# Nanobody mutants against bacterial small ribosomal subunit protein uS17

Target, uS17: MERVVNKQIRQGVVISAKMNKTRVVVGQMVTHHRLYGKTIRRHKKYYVHDEKNISQVGDYVEIVSSRPLSRLKRWQLRKVIKKGNI

Starting nanobody (both chains are numbered sequentially, with no antibody scheme): QVQLVESGGGLVQTGGSLRLSCAASGRTSILYIVGWFRQAPGKEREFVSSIRLRSGSTFYANSVKGRFTISRDNAKNTVYLQMNSLKAEDTAVYYCAAAVIYLSDPSEQELYAYWGQGTQVTVSS

Computed backbone of the complex, before any changes:
């Protein structure tokens, strides 16, 4: 009997590429506010491993959850969906 | 990439005026918001004002409302901060910053991807 590994997938925009093989990606989190039934949009930061340095600030990317690669890096770059400046 | 260059800082007397400029170059089409932040000696950097580049919507910190006006010239990729009725408390290094995502709260400085090197504003009596 084999265990199924659940992977979480997120999408967001690269806002920092200052460190080698590390990116900061921001995704939008949607939350319903119970008091008035309003939709609230929040930003969440992800620290993302980009082994080949293929993503740049402004790129829209897909990231996948992984084992911790460092204290903050728990995500890996899966692909660049859309390059910035299109 | 994007470069931001501030200019227009200087020494001015209390009650005087200055106009800061932030010129953006490079891949400027990815920018959504340009904002101004400032940092006085020994203090944390704080939000001053911002403008959404497409809509022209403006935001101001309470401490500068009515005295500062932010504006943009999209053809020149330049944002301006007109600072009037300057006070000693306005003395700081002023930084231009730009975000590559839409910000519902433009004061969240950690979400700005690009920063200029800063321009000094000194208000003396």
């Amino acid at each position: 009997m084999e265990r199924v590994v659940n992977k979480q997938i997120r999408q967001g925009v690269v806002i920092s590429a200052k460190m080698n093989k590390t990116r900061v990606v921001v995704g939008q989190m949607v939350t319903h506010h119970r008091l008035y039934g309003k939709t609230i949009r929040r930003h969440k930061k992800y620290y993302v491993h980009d082994e080949k340095n293929i993503s740049q600030v402004g790129d829209y990317v897909e990231i996948v959850s992984s084992r911790p690669l460092s204290r903050l890096k728990r995500w890996q770059l899966r692909k660049v969906i859309k390059k910035g400046n299109i | 990439q994007v470069q931001l260059v501030e200019s227009g800082g200087g020494l001015v007397q209390t009650g005087g005026s200055l106009r800061l400029s932030c010129a953006a170059s490079g891949r400027t089409s990815i920018l959504y918001i340009v904002g101004w932040f400032r940092q006085a000696p020994g203090k944390e950097r704080e939000f001053v004002s911002s403008i959404r580049l497409r809509s022209g919507s403006t935001f101001y910190a309470n401490s500068v409302k009515g005295r500062f006006t932010i504006s943009r010239d999209n053809a020149k990729n330049t944002v301006y901060l007109q600072m009037n009725s300057l006070k000693a408390e306005d003395t700081a290094v002023y930084y231009c910053a730009a975000a590559v995502i839409y910000l519902s709260d433009p004061s969240e400085q950690e979400l700005y991807a690009y920063w200029g090197q800063g321009t000094q504003v000194t208000v003396s009596s």

All structures and binding outcomes here are computed predictions, and none has been measured.

## 1. S29L and L111Q

The edits S29L and L111Q produce a large predicted loss against the parent, the running best, which here is the starting nanobody. In the parent, CDR1 residue S29 grazes target N85 and CDR3 residue L111 rests against target H43. The mutant cannot be placed reliably on the target. A polar glutamine may cover the histidine ring less well than leucine, but either edit could be responsible. Neither is kept.

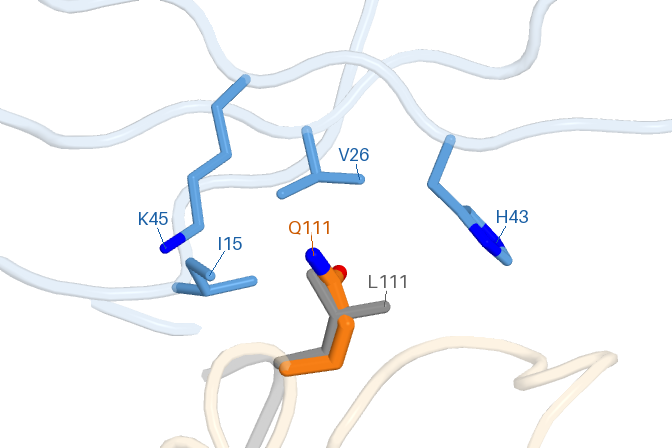
L111Q, laid onto the parent's pose, with target I15, V26, H43 and K45; the old side chain is gray, the new one orange and target residues blue. In every panel, a dashed line is a polar contact in that particular model; the description keeps to bonds found in a majority of the models.

## 2. S104G

With S104G in CDR3, computed binding goes down sharply. The parent's serine only brushes target H43, yet the glycine mutant has no dependable binding mode. So light a contact hardly explains the loss, and glycine may instead make this stretch of loop too flexible. The parent stands.

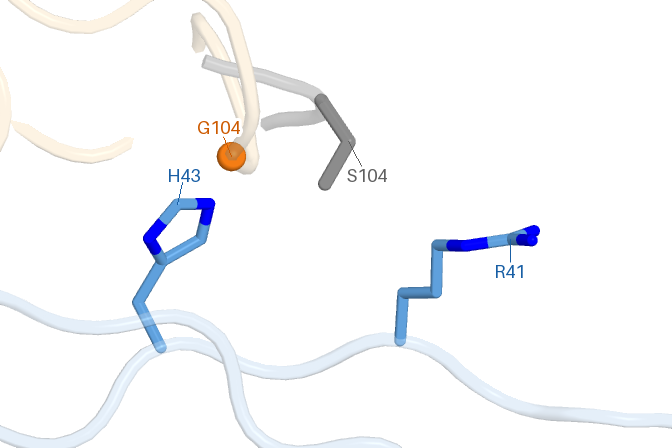
S104G with target R41 and H43.

## 3. Y102P and A113P

The mutant carrying Y102P and A113P, both in CDR3, underperforms in silico. The parent's Y102 hydrogen-bonds through its backbone to target H43, and its A113 lies against target I15. With the prolines, the position of the nanobody becomes uncertain. Proline lacks an amide hydrogen and restricts the backbone, so it could disturb either site. Both edits are dropped.

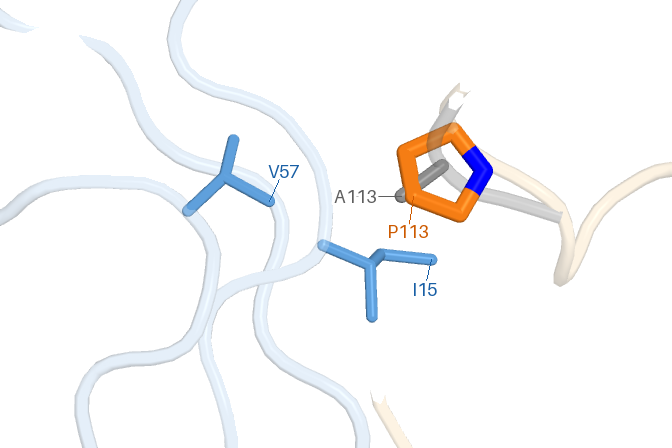
A113P with target I15 and V57.

## 4. Y32K

Y32K makes the modelled interaction stronger. Neither tyrosine nor lysine at this CDR1 position keeps a regular contact with the target. Nearby, binder I30 gains contact with target V57, while binder R27 loses its hydrogen bond to the backbone of target G84. The benefit appears indirect, perhaps from a shift in how CDR1 sits. This mutant becomes the parent.

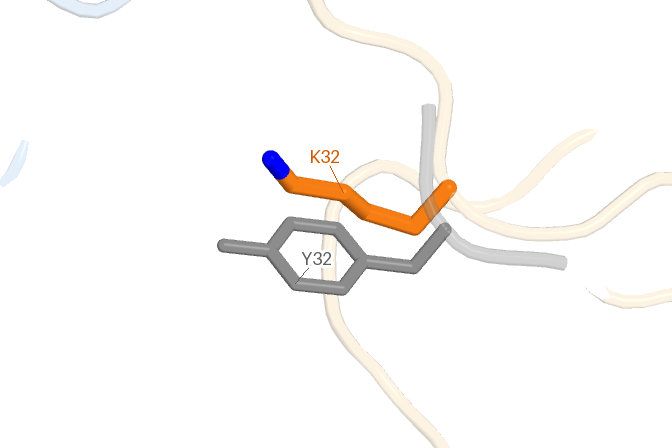
Y32K, with no target residue close enough to be drawn.

## 5. I30L and Y114F

Together, I30L and Y114F leave computed binding about level. In CDR1, leucine keeps isoleucine's contact with target G84 but not with target V57. In CDR3, phenylalanine meets V57 as tyrosine does, so that contact needs no hydroxyl. Binder R27 trades its hydrogen bond to the V57 backbone for one to target Q56, and binder E110 forms a salt bridge with target K45. These changes may offset each other. The parent is retained.

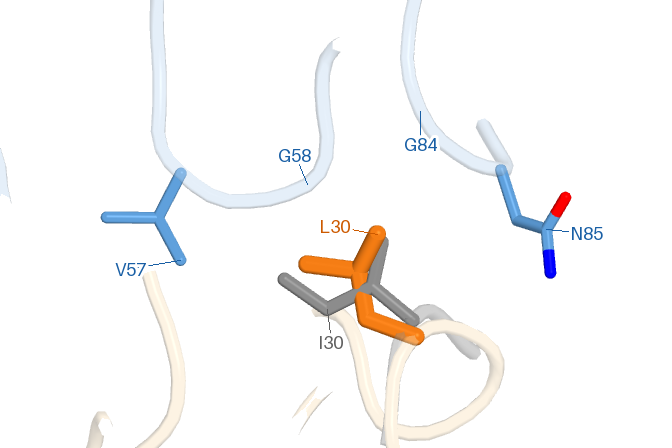
I30L with target V57, G58, G84 and N85.

## 6. I33T

I33T brings no appreciable predicted gain or loss. This CDR1 position has no lasting contact with the target as either isoleucine or threonine, which fits its tolerance of a smaller, more polar side chain. The edit is not carried forward.

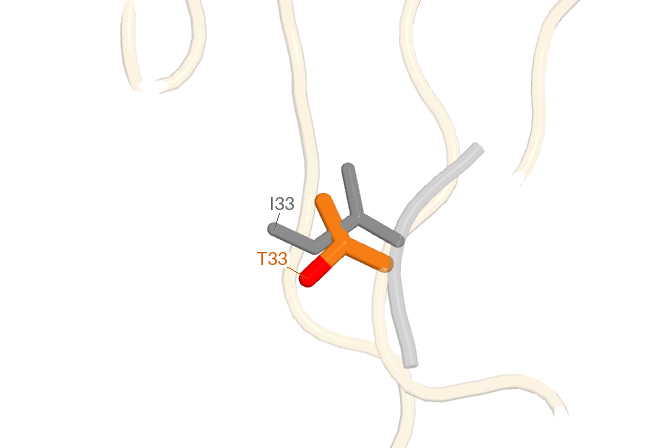
I33T, with no target residue near enough to be drawn.

## 7. Y102D

The modelled interaction is essentially unchanged by Y102D. In the current parent, CDR3 residue Y102 makes only a glancing contact with target H43, and aspartate does the same. Since a small acid can replace the aromatic ring, this side chain probably contributes little. The parent stays as it is.

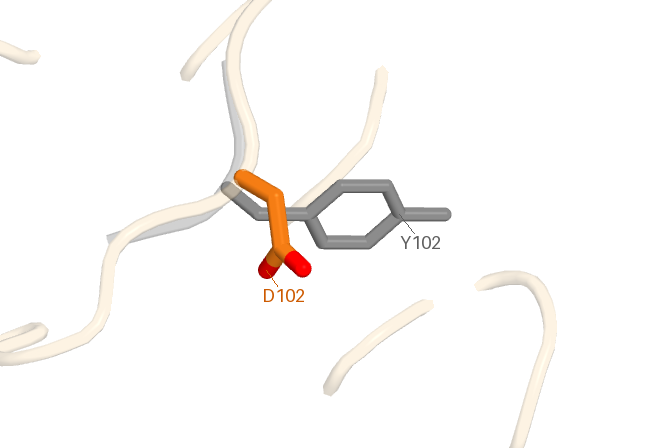
Y102D, with no target residue within drawing range.

## 8. Y114E

The Y114E mutant performs much like the parent in silico. The tyrosine in CDR3 leans on target V57, whereas glutamate, a poor partner for a hydrocarbon side chain, finds no regular contact. The ring's contact with V57 therefore seems dispensable. The edit is not adopted.

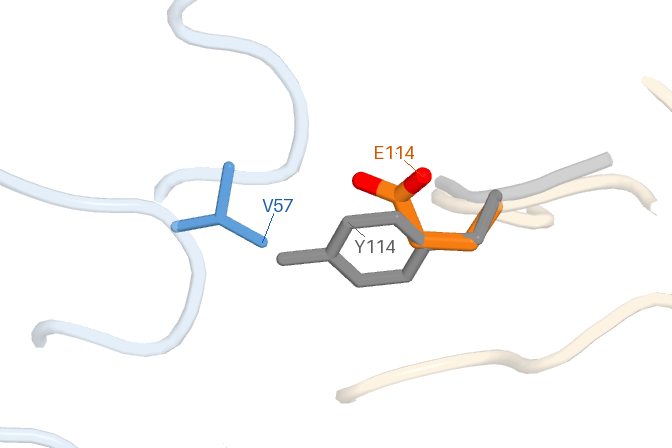
Y114E with target V57.

## 9. R27Q and A113M

Combining R27Q and A113M makes the modelled interaction much weaker. In the parent, R27 in CDR1 lies along target Q56 and hydrogen-bonds to the backbone of target V57, while A113 in CDR3 just reaches target I15 and V57. No trustworthy complex emerges for the mutant. Glutamine is shorter than arginine and uncharged, and methionine may be too long for the space alanine occupies, but the two effects cannot be separated here. Both edits are discarded.

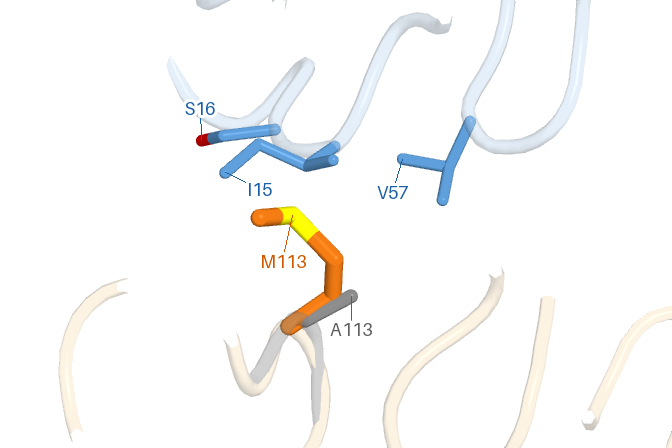
A113M, laid onto the parent's pose, with target I15, S16 and V57.

## 10. S29E and V100W

A large predicted loss follows S29E and V100W. The parent's S29 has only a marginal contact with target N85, but its V100, in CDR3, nestles against target I15, V57 and G58. The mutant's placement is unresolved. Tryptophan plausibly overfills a nonpolar site suited to valine, although the new charge at position 29 may also contribute. The parent is unchanged.

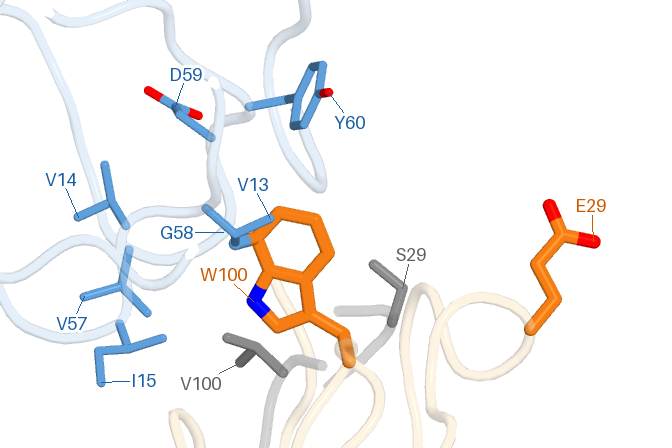
V100W and S29E with target V13, V14, I15, V57, G58, D59 and Y60.

## 11. I33Q and S104L

With I33Q and S104L, computed binding goes up. Binder position 33 still makes no consistent contact with the target. At position 104, where serine only skims target H43, leucine lies against target Q28, R41, R42 and H43, and its backbone hydrogen-bonds to H43. Binder E110 also gains a salt bridge with target K45.

Although these target residues are polar, their methylene groups and the histidine ring offer surface that a leucine can cover. The contacts suggest S104L as the main contributor, but neither edit is tested alone. Both pass into the new parent.

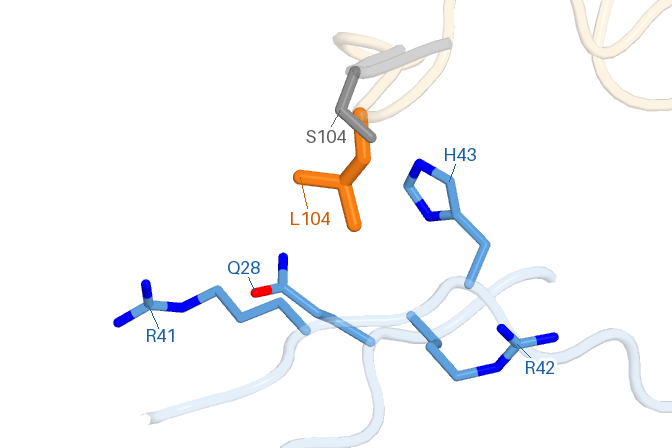
S104L with target Q28, R41, R42 and H43.

## 12. R27K and L104K

The mutant with R27K and L104K underperforms in silico by a wide margin. K27 loses arginine's hydrogen bond to the backbone of target V57 and has no stable contact in its place. K104 gives up leucine's contacts with target Q28, R41, R42 and H43, including the backbone hydrogen bond, and instead bonds to the backbone of R41. Binder I101 gains contact with target I15, and the backbone of binder Y102 bonds to H43, but these do not compensate. Lysine may suit position 104 poorly because it brings positive charge beside the target's arginines. Neither edit is kept.

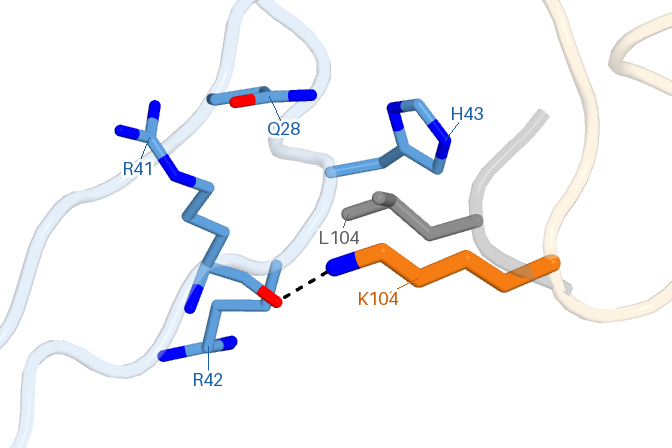
L104K with target Q28, R41, R42 and H43.

## 13. S107G and A113S

S107G and A113S, both in CDR3, yield a predicted gain. Position 107 has no persistent target contact before or after. At position 113, alanine's faint contact with target I15 and V57 gives way to a hydrogen bond from serine to the I15 backbone, and binder I101 also settles against I15. Serine adds a hydroxyl with little bulk, which may suit a close approach to this strand, though glycine could also help by relaxing the loop. The mutant becomes the parent.

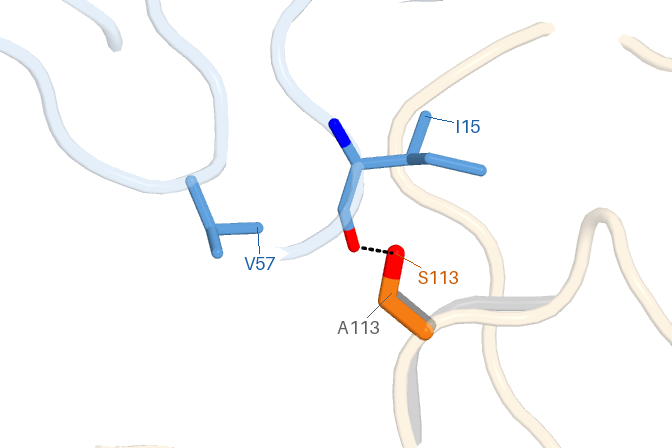
A113S with target I15 and V57.

## 14. I30F

Computed binding goes down with I30F. Isoleucine in CDR1 contacts target V57 and G84, whereas phenylalanine contacts G84 and N85. Binder R27 also moves to N85, leaving target Q56 and the hydrogen bond to the V57 backbone. The larger ring may displace CDR1. Lost contacts alone do not explain the result, since mutant 5 gives up the same V57 contacts without a net cost. Isoleucine is retained.

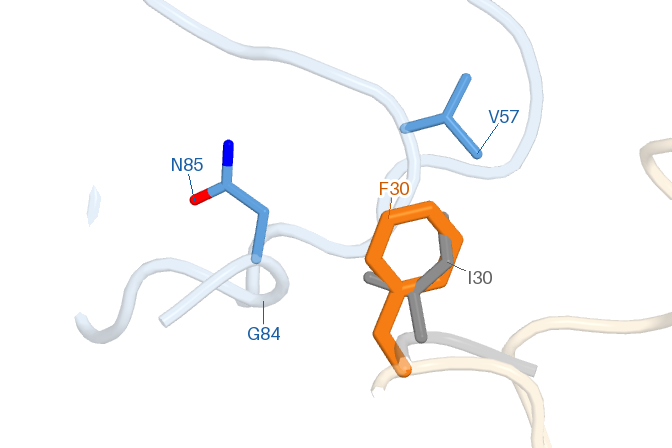
I30F with target V57, G84 and N85.

## 15. R27G

R27G leaves the modelled interaction about as strong as the parent's. Glycine keeps neither arginine's contact with target Q56 nor its hydrogen bond to the V57 backbone, so both appear expendable. This points toward A113M and L104K as the likelier causes of the losses in mutants 9 and 12, though those have different parents and different replacements for R27. The edit is not taken up.

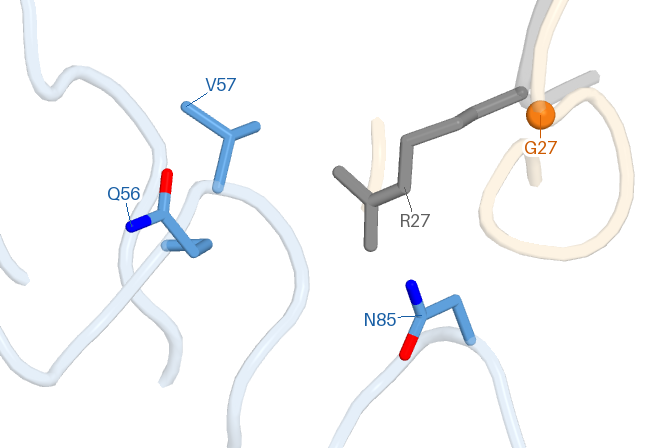
R27G with target Q56, V57 and N85.

## 16. E110R and S113D

After E110R and S113D, the modelled interaction is far weaker. In the parent's CDR3, E110 forms a salt bridge with target K45 and S113 hydrogen-bonds to the backbone of target I15. The mutant cannot be positioned with any certainty. Arginine would put like charges together at K45, and aspartate would bring a charge beside the nonpolar I15 and V57, so either could account for the loss. Both are rejected.

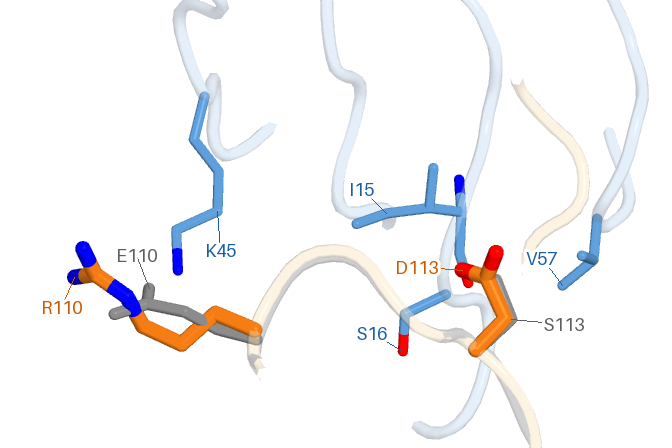
E110R and S113D, laid onto the parent's pose, with target I15, S16, K45 and V57.

## The final design and what the target wants

The best design is mutant 13, which carries Y32K, I33Q, S104L, S107G and A113S. It far outperforms the starting nanobody in silico, and its interface is predicted with confidence.

Final nanobody: QVQLVESGGGLVQTGGSLRLSCAASGRTSILKQVGWFRQAPGKEREFVSSIRLRSGSTFYANSVKGRFTISRDNAKNTVYLQMNSLKAEDTAVYYCAAAVIYLLDPGEQELYSYWGQGTQVTVSS

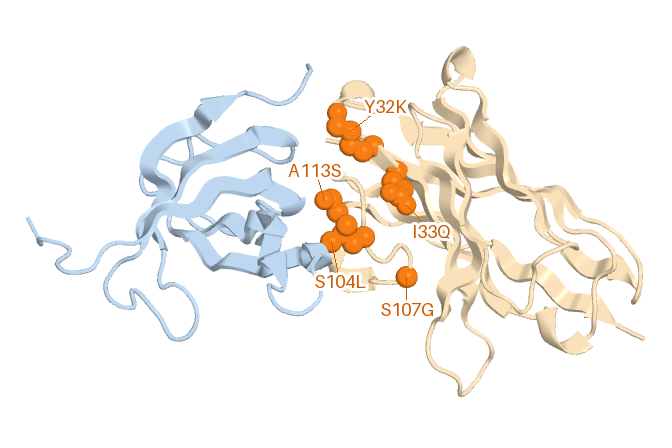
The whole final complex, with the target pale blue, the binder pale orange and side chains that differ from the start as orange spheres.

The predictions favor an interface carried mainly by CDR3, with aliphatic side chains on the target's nonpolar surface. Binder V100 covers target I15, V57 and G58, and binder I101, which is never edited, covers target V13, I15 and V26. Beside them, position 113 appears to suit a small residue, preferably a serine that can bond to the I15 backbone.

Around target H43, the predictions favor leucine at binder position 104, lying against target R41, R42 and H43 with a backbone hydrogen bond to H43. Binder L111 also rests on that histidine, and an acid at binder position 110 pairs with target K45. In CDR1, isoleucine at position 30 fits against target V57 and G84, and lysine at position 32 seems to help indirectly. Binder positions 27, 33, 102 and 114 each tolerate a substitution made alone, even though R27 and Y114 touch the target.

The clearest edits to avoid are S104G and I30F, each a predicted loss by itself. Evidence from paired edits, which is less certain, also argues against positive charge at binder positions 104 and 110, great bulk at 100, glutamine at 111, and proline, methionine or aspartate at 113.